Tuning a minibinder against a DUF695 protein

The target is a DUF695 domain-containing protein from Oscillospiraceae, or possibly one domain of it.

Target sequence: MRLPWRRENSEKAPDIPWFWTLTIDGRPAANFDWPDILQGLEGLRADPDSFLALERQNPACIQESGFLQCAVVLTGERAGWYAVECGYPGPEGPVLLERQVPSIQEVVPVFESVYRQRDAVLSGFADLSDAMGRNESTR

The binding site is a stretch of β-strands bordered by loops and short helical segments. Facing it is an 86-residue helical minibinder, which engages mainly through its second and fourth helices.

Starting binder: MSIEEEMIELFEEIVDEDLSFEEKFEAKQRFEELVMEADLETLKKAFKVVAKRLAEVSKTEEQRQQNNLAYEALIRAGPFIRRKEA

This is the structural model for those sequences.
Amino acid sequence: MRLPWRRENSEKAPDIPWFWTLTIDGRPAANFDWPDILQGLEGLRADPDSFLALERQNPACIQESGFLQCAVVLTGERAGWYAVECGYPGPEGPVLLERQVPSIQEVVPVFESVYRQRDAVLSGFADLSDAMGRNESTR
Amino acid sequence: MSIEEEMIELFEEIVDEDLSFEEKFEAKQRFEELVMEADLETLKKAFKVVAKRLAEVSKTEEQRQQNNLAYEALIRAGPFIRRKEA
């Protein structure tokens, strides 16, 4: 499964109102690029306030909107690992995927592929959408 | 005003058809900040209310598209709620 995010042809595309946001530890970053995202990923701590979120918004085409975020797993068998979460609009409603990996070096390629608008490989991600959307009201 | 009440009011802005995208996005960011600050009991109370509200205003595909920011706010909160439960 590929993320819905696409590269725009800047020479021929109309002005598109899409934009990226980067949030690190709850604080938005201004004027960032890939080195800033990489530095934020490498700075993640085993701390409930430590996380990084990369979000793309295109108000004119929601299929191009979504987010990718990462935090350190705090408890359990995989404490110290990294949880990478990806969310995007799906045909049956919003989708949330998660993968837990032992090293930030496995997280970096996912973020880089998304930020540089390449195809991202989502194999190994678990679908958490039902746990989020259905465990309270529909069951 | 409690954090629960503030979250609910911000969510009403996120789903308000009369607000601009920029206004809705700002409300979404503030809502997400409060998710980081609130304790688990507060989050559970607020989310029960706002999830029900979102379902009420998002019955057609057009409405779901109009309310994509609200869906994102709820989906992104799940991982943080699970971390607080840990």

Every structure and outcome here comes from computation, and no affinity has been measured. Each design makes one or more swaps in the binder and is compared with the running best.

The first design swaps G to Y at position 78, in helix 4, which seems to help predicted binding. Glycine only grazes target M132, whereas tyrosine packs against it, probably filling space beside that hydrophobic side chain. Y78 is carried forward.

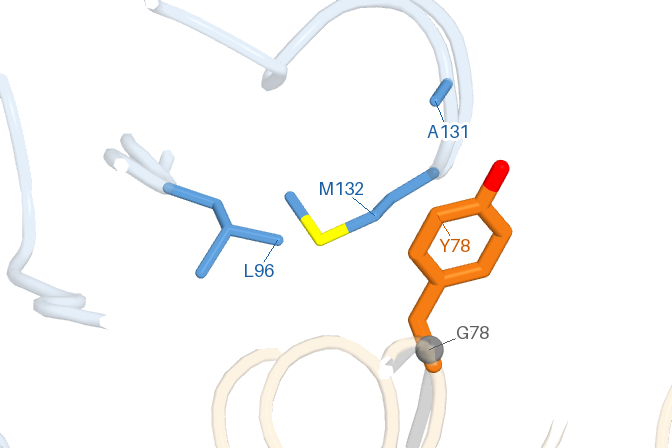
G to Y at 78 near target L96, A131 and M132, with the old side chain gray, the new one orange and target residues blue. Here and below, any dashes link polar atoms that lie close in one sampled model; the discussion ignores those that don't recur across predictions.

Next is E to Y at position 32, in helix 2. By the model's reckoning, this is a much weaker binder than the running best. The glutamate sits near target E55, so removing the like charge looks attractive, yet the variant has no reliable pose. The ring may be too bulky here.

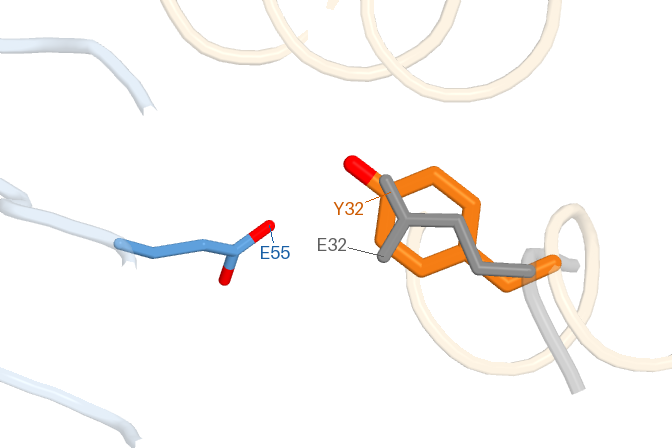
E to Y at 32 beside target E55.

With F to A at 25, K to Y at 28 and R to W at 83, the modelled complex forms far less favorably. Originally F25 lies on target F19, T21 and Q57, K28 forms a salt bridge with target E55, and R83 hydrogen-bonds to the target backbone at D47 and V72. No dependable pose emerges, and the blame cannot be divided.

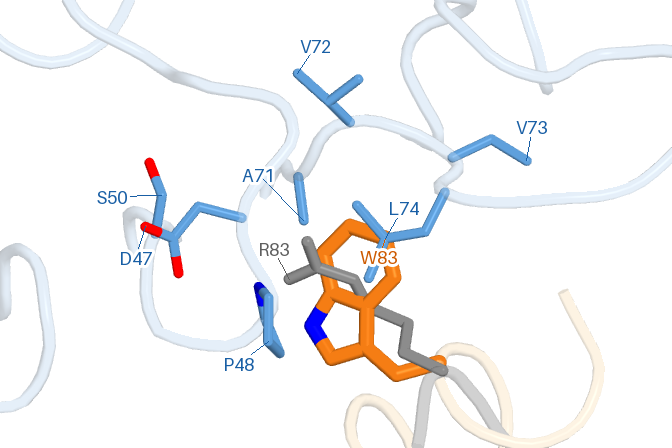
R to W at 83 among target D47, P48, A71, V72 and L74.

When it comes to F to I at position 21, in helix 2, predicted binding gets much worse. Phenylalanine rests against target F19, Q57 and P59, while the isoleucine variant cannot be placed with confidence. A branched side chain probably cannot replace the flat ring.

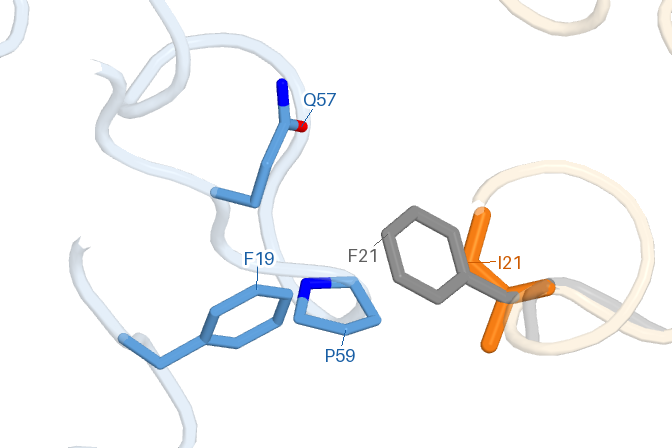
F to I at 21, laid onto the earlier pose, near target F19, Q57 and P59.

Swapping P to L at position 79 seems to help greatly in the prediction. Proline packs only on target E85, but leucine also reaches F67 and L96, and binder I75 now meets L96 too. Better hydrophobic burial is a likely reason, and removing a proline may also steady helix 4. L79 stays.

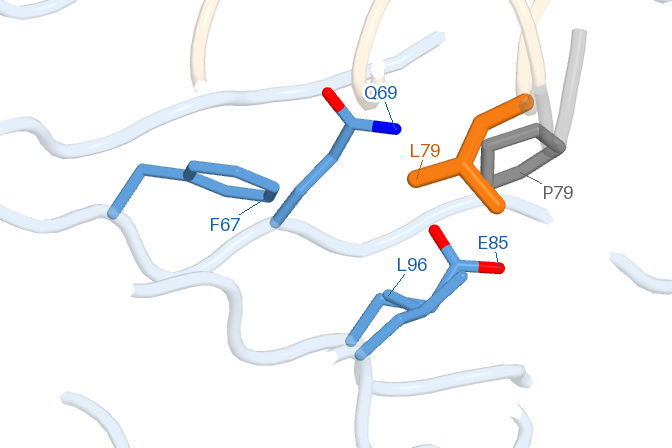
P to L at 79 with target F67, E85 and L96.

N to Q at position 68, in helix 4, gives a stronger binder by the model's estimate. Glutamine keeps the packing on target I62 and P89 and adds S65, presumably through its extra methylene. Q68 joins the running best.

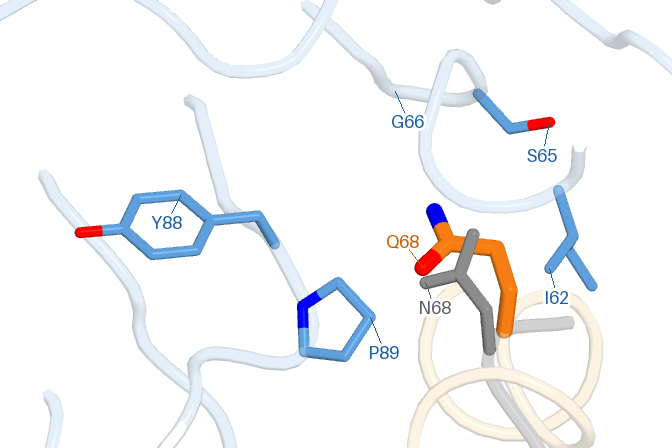
N to Q at 68 with target I62, S65 and P89.

The design combining F to L at 25, Q to H at 65 and F to K at 80 binds far less favorably in the model. H65 gains a hydrogen bond to target Q63 and K80 a salt bridge to target D49, but L25 retains only F19, letting go of T21 and Q57. The lost ring is a plausible cause, though it is not tested alone.

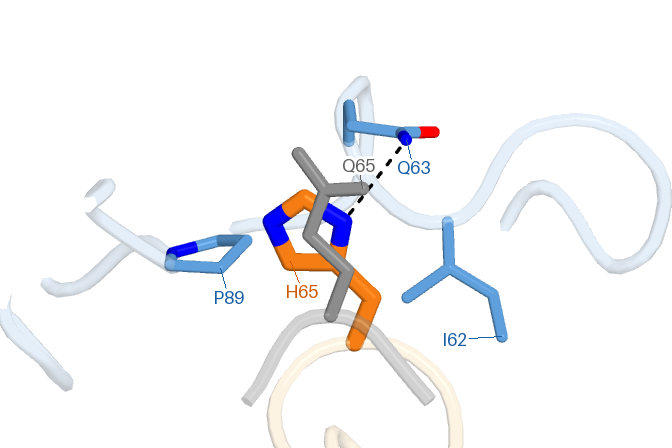
Q to H at 65 with target I62, Q63 and P89.

With F to Y at position 21, predicted binding stays about where it was. Tyrosine keeps target P59, trades F19 for I62 and hydrogen-bonds to Q57. Set beside the isoleucine result, this suggests that the aromatic ring is what counts. F21 remains.

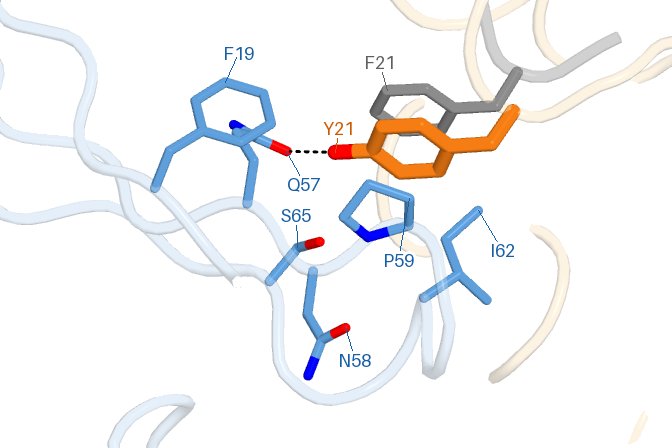
F to Y at 21 with target F19, Q57, P59 and I62.

Together, E to D at 32, E to Q at 72 and F to M at 80 seem to help computed binding. D32 still sits near target E55, and position 80 stays marginal. Q72, however, sheds its like charge with E55, keeps the hydrogen bond to target Q57 and adds bonds to the backbone of R56 and G66. That is the most visible change, but the gain belongs to the set, and all three are kept.

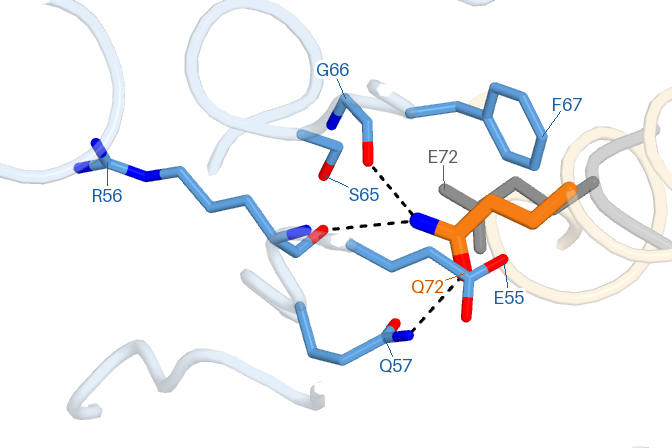
E to Q at 72 with target E55, R56, Q57 and G66.

Q to R at position 29, in helix 2, is reckoned about as good as the running best. Glutamine just brushes target P28 and arginine finds no lasting partner, so the position looks peripheral. Q29 remains.

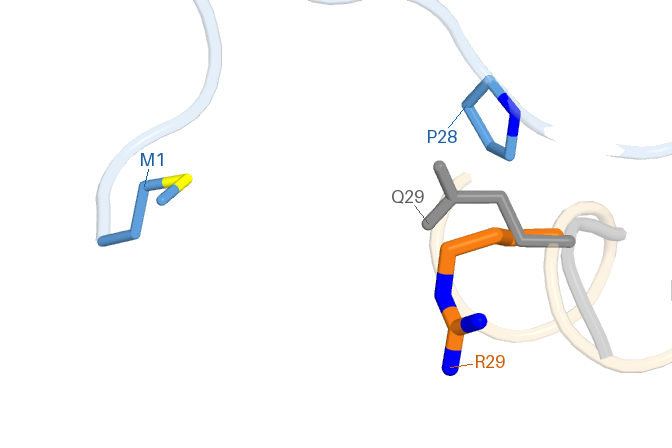
Q to R at 29 near target M1 and P28.

In the modelled complex, Q to M at 68, R to F at 76 and M to S at 80 bind far less favorably. M68 packs on target P59, S65 and P89 but gives up hydrogen bonds to N58 and S65. F76 loses the salt bridge to target E55 and the hydrogen bond to T23, and S80 has no steady partner. Any of these could contribute.

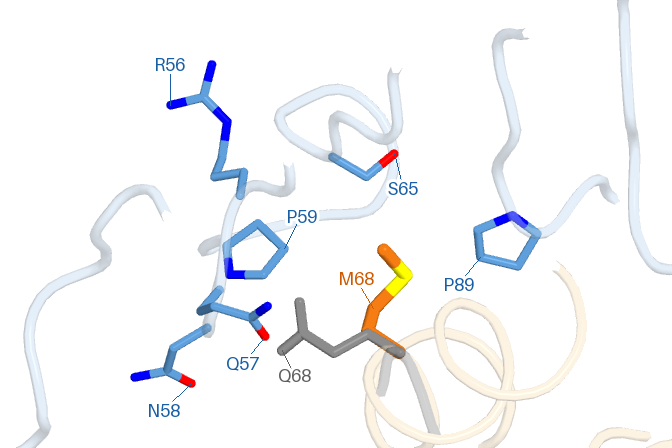
Q to M at 68 with target N58, P59, S65 and P89.

As for R to L at position 76, in helix 4, predicted binding drops sharply. Arginine lies along target T23, F51 and F67 while bonding to T23 and pairing with E55. Leucine keeps only F51, so this spot appears to need both reach and a charged tip.

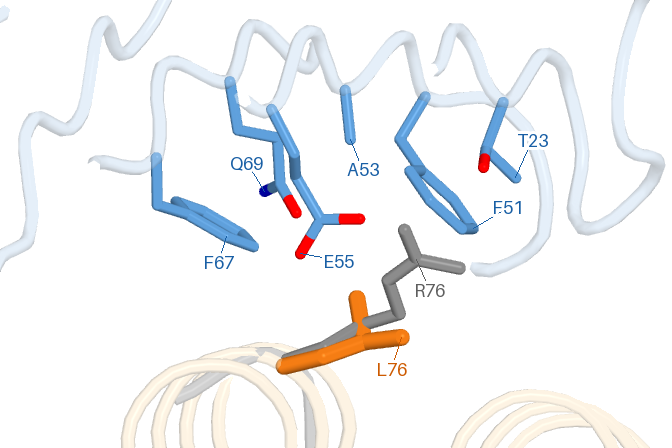
R to L at 76 with target T23, F51, E55 and F67.

The swaps L to I at 69, L to Q at 79 and R to E at 82 seem to hurt badly in the prediction. Position 69 hardly engages either way. Q79 hydrogen-bonds to target E85 but leaves F67 and L96, and E82 forfeits the salt bridge to target E98. Lost burial and reversed charge are both plausible causes.

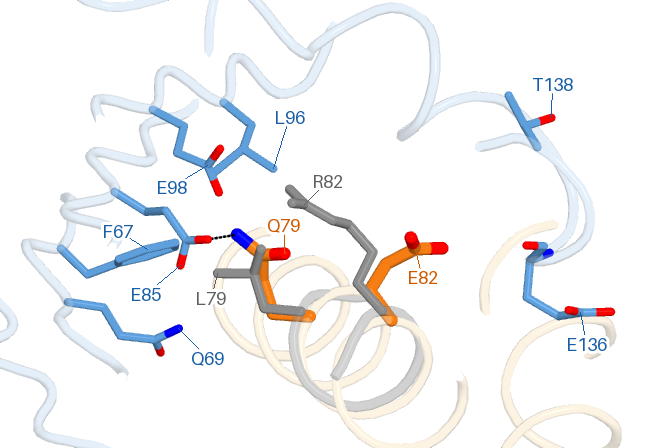
L to Q at 79 and R to E at 82 with target F67, E85, L96 and E98.

Y to D at position 71, in helix 4, comes out roughly level with the running best by the model's reckoning. Both residues pack on target P89 and P94, so the ring seems dispensable despite lying in the interface. Y71 is retained.

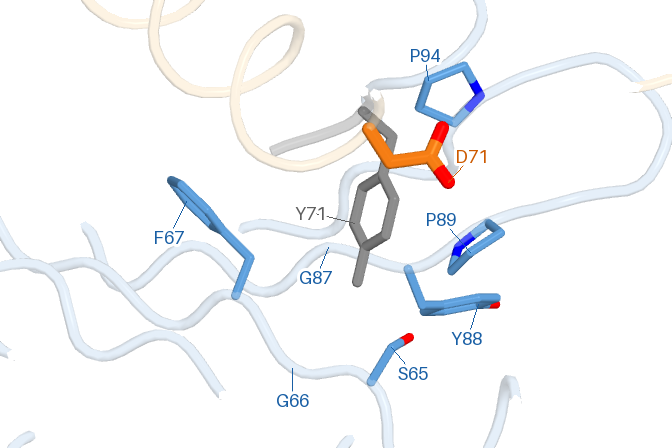
Y to D at 71 with target P89 and P94.

A design with L to I at 79, R to H at 82 and A to Y at 86 is modelled to bind far less favorably. I79 keeps leucine's partners, H82 loses the salt bridge to target E98, and Y86, at the binder's tail, holds target T75 but not L74. Suspicion again falls on position 82, although isoleucine also suits a helix less well than leucine.

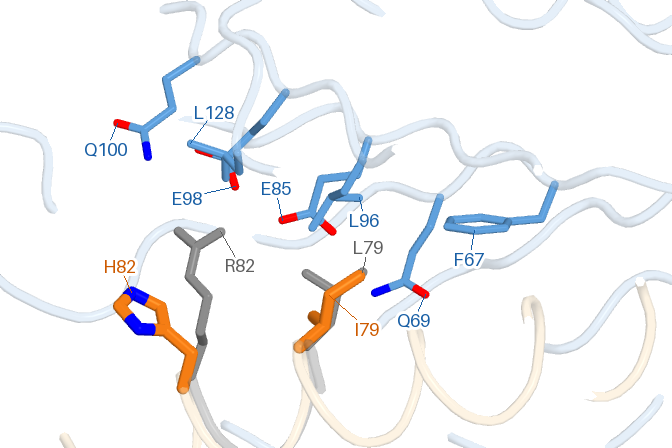
L to I at 79 and R to H at 82 with target F67, E85, L96 and E98.

With M to A at 36, F to H at 47 and K to N at 48, expected binding gets much worse. M36, in helix 2, packs on target G26, D49 and F51, a patch that alanine scarcely reaches. The other two, in helix 3, have little target contact to lose, though changing them could disturb the binder's fold.

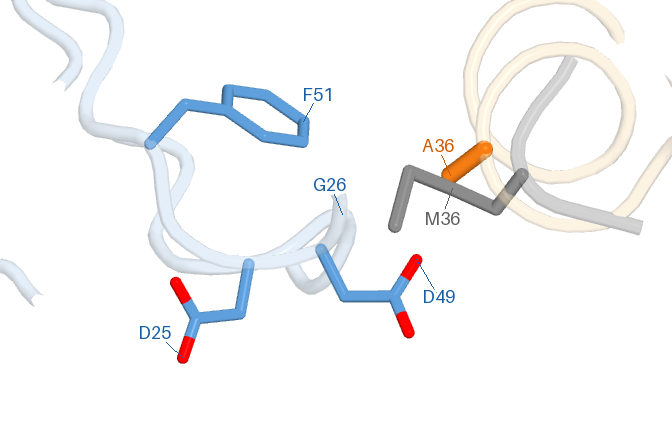
M to A at 36 with target G26, D49 and F51.

R to F at position 76, on its own, seems to hurt predicted binding severely. Like leucine, phenylalanine keeps only target F51, and binder Q72 also loses its hold on E55 and G66. This swap is enough for a large loss, reinforcing the inference that hydrophobic bulk cannot replace arginine here.

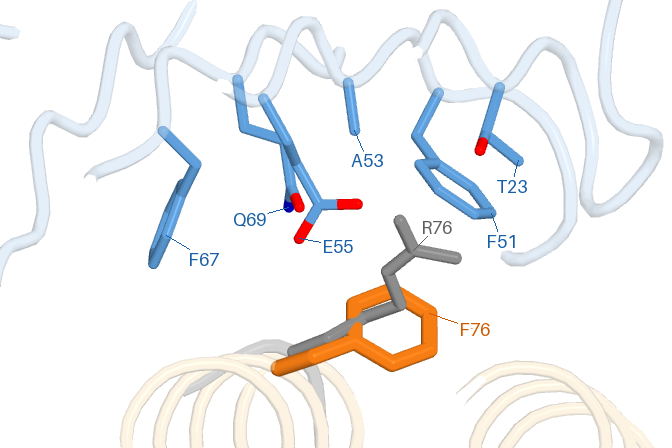
R to F at 76 with target T23, F51, E55 and F67.

R to F at position 64, early in helix 4, is computed to be a much weaker binder. Arginine rests on target P91, whereas phenylalanine moves to P89, G93 and P94, and binder Y71 loses P89. The ring may crowd this loop, but the contacts do not clearly explain so large a drop.

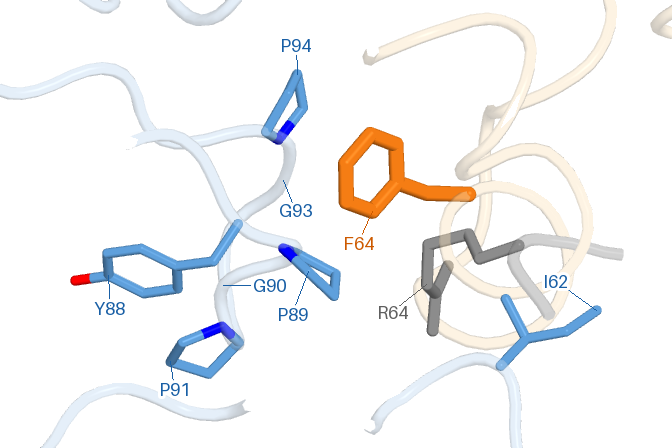
R to F at 64 with target P89, P91, G93 and P94.

In the predicted complex, L to M at 79, M to L at 80 and K to H at 84 bind less favorably. L80 gains packing on target F51 and H84 a hydrogen bond to target D49, but M79 keeps only E85. The gains at the edge may not repay the loss of F67 and L96.

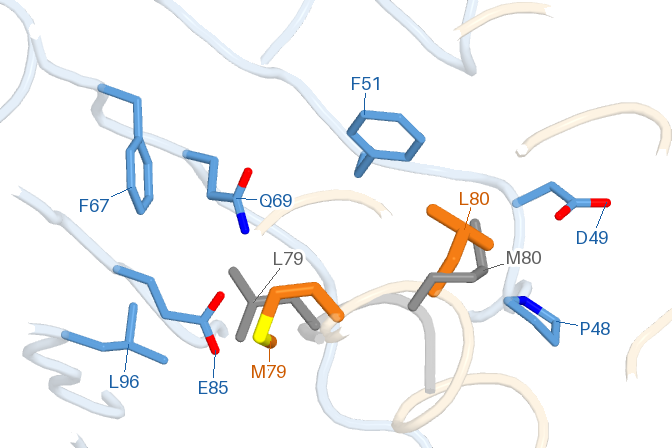
L to M at 79 and M to L at 80 with target F51, F67, E85 and L96.

The overall best carries D32, Q68, Q72, Y78, L79 and M80. It is predicted to bind far better than the starting design, with a confidently modelled interface.

Final binder: MSIEEEMIELFEEIVDEDLSFEEKFEAKQRFDELVMEADLETLKKAFKVVAKRLAEVSKTEEQRQQNQLAYQALIRAYLMIRRKEA

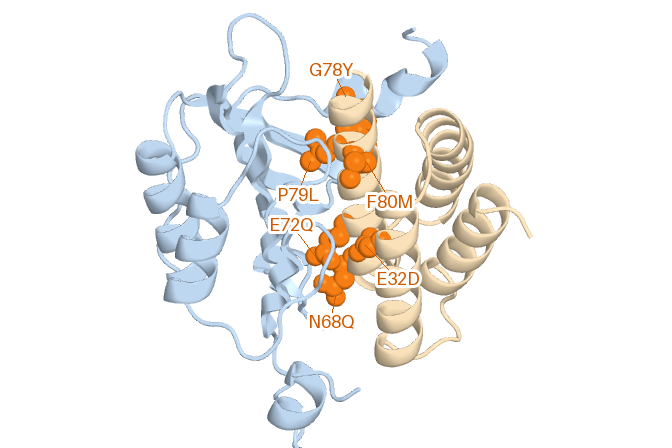
The final complex, target pale blue and binder pale orange, with side chains that differ from the start as orange spheres.

For this target, the predictions favor hydrophobic packing on either side of a polar center. The clearest preferences are leucine at binder position 79 against target F67 and L96, tyrosine at 78 against M132, an aromatic ring at 21 beside P59, and arginine at 76 pairing with E55. Glutamine at 68, which reaches target S65, and arginine at 64, beside P91, are also favored. Binder F25, K28, M36, Q72, R82 and R83 look worth having, though that evidence comes only from combined swaps.

Binder positions 29 and 71 tolerate the changes tried. The predictions argue against a hydrophobic replacement at 76, isoleucine at 21, proline at 79, and an aromatic ring at 32 or 64. Nor do they favor new polar contacts at the rim that come at the cost of packing on the target's strands.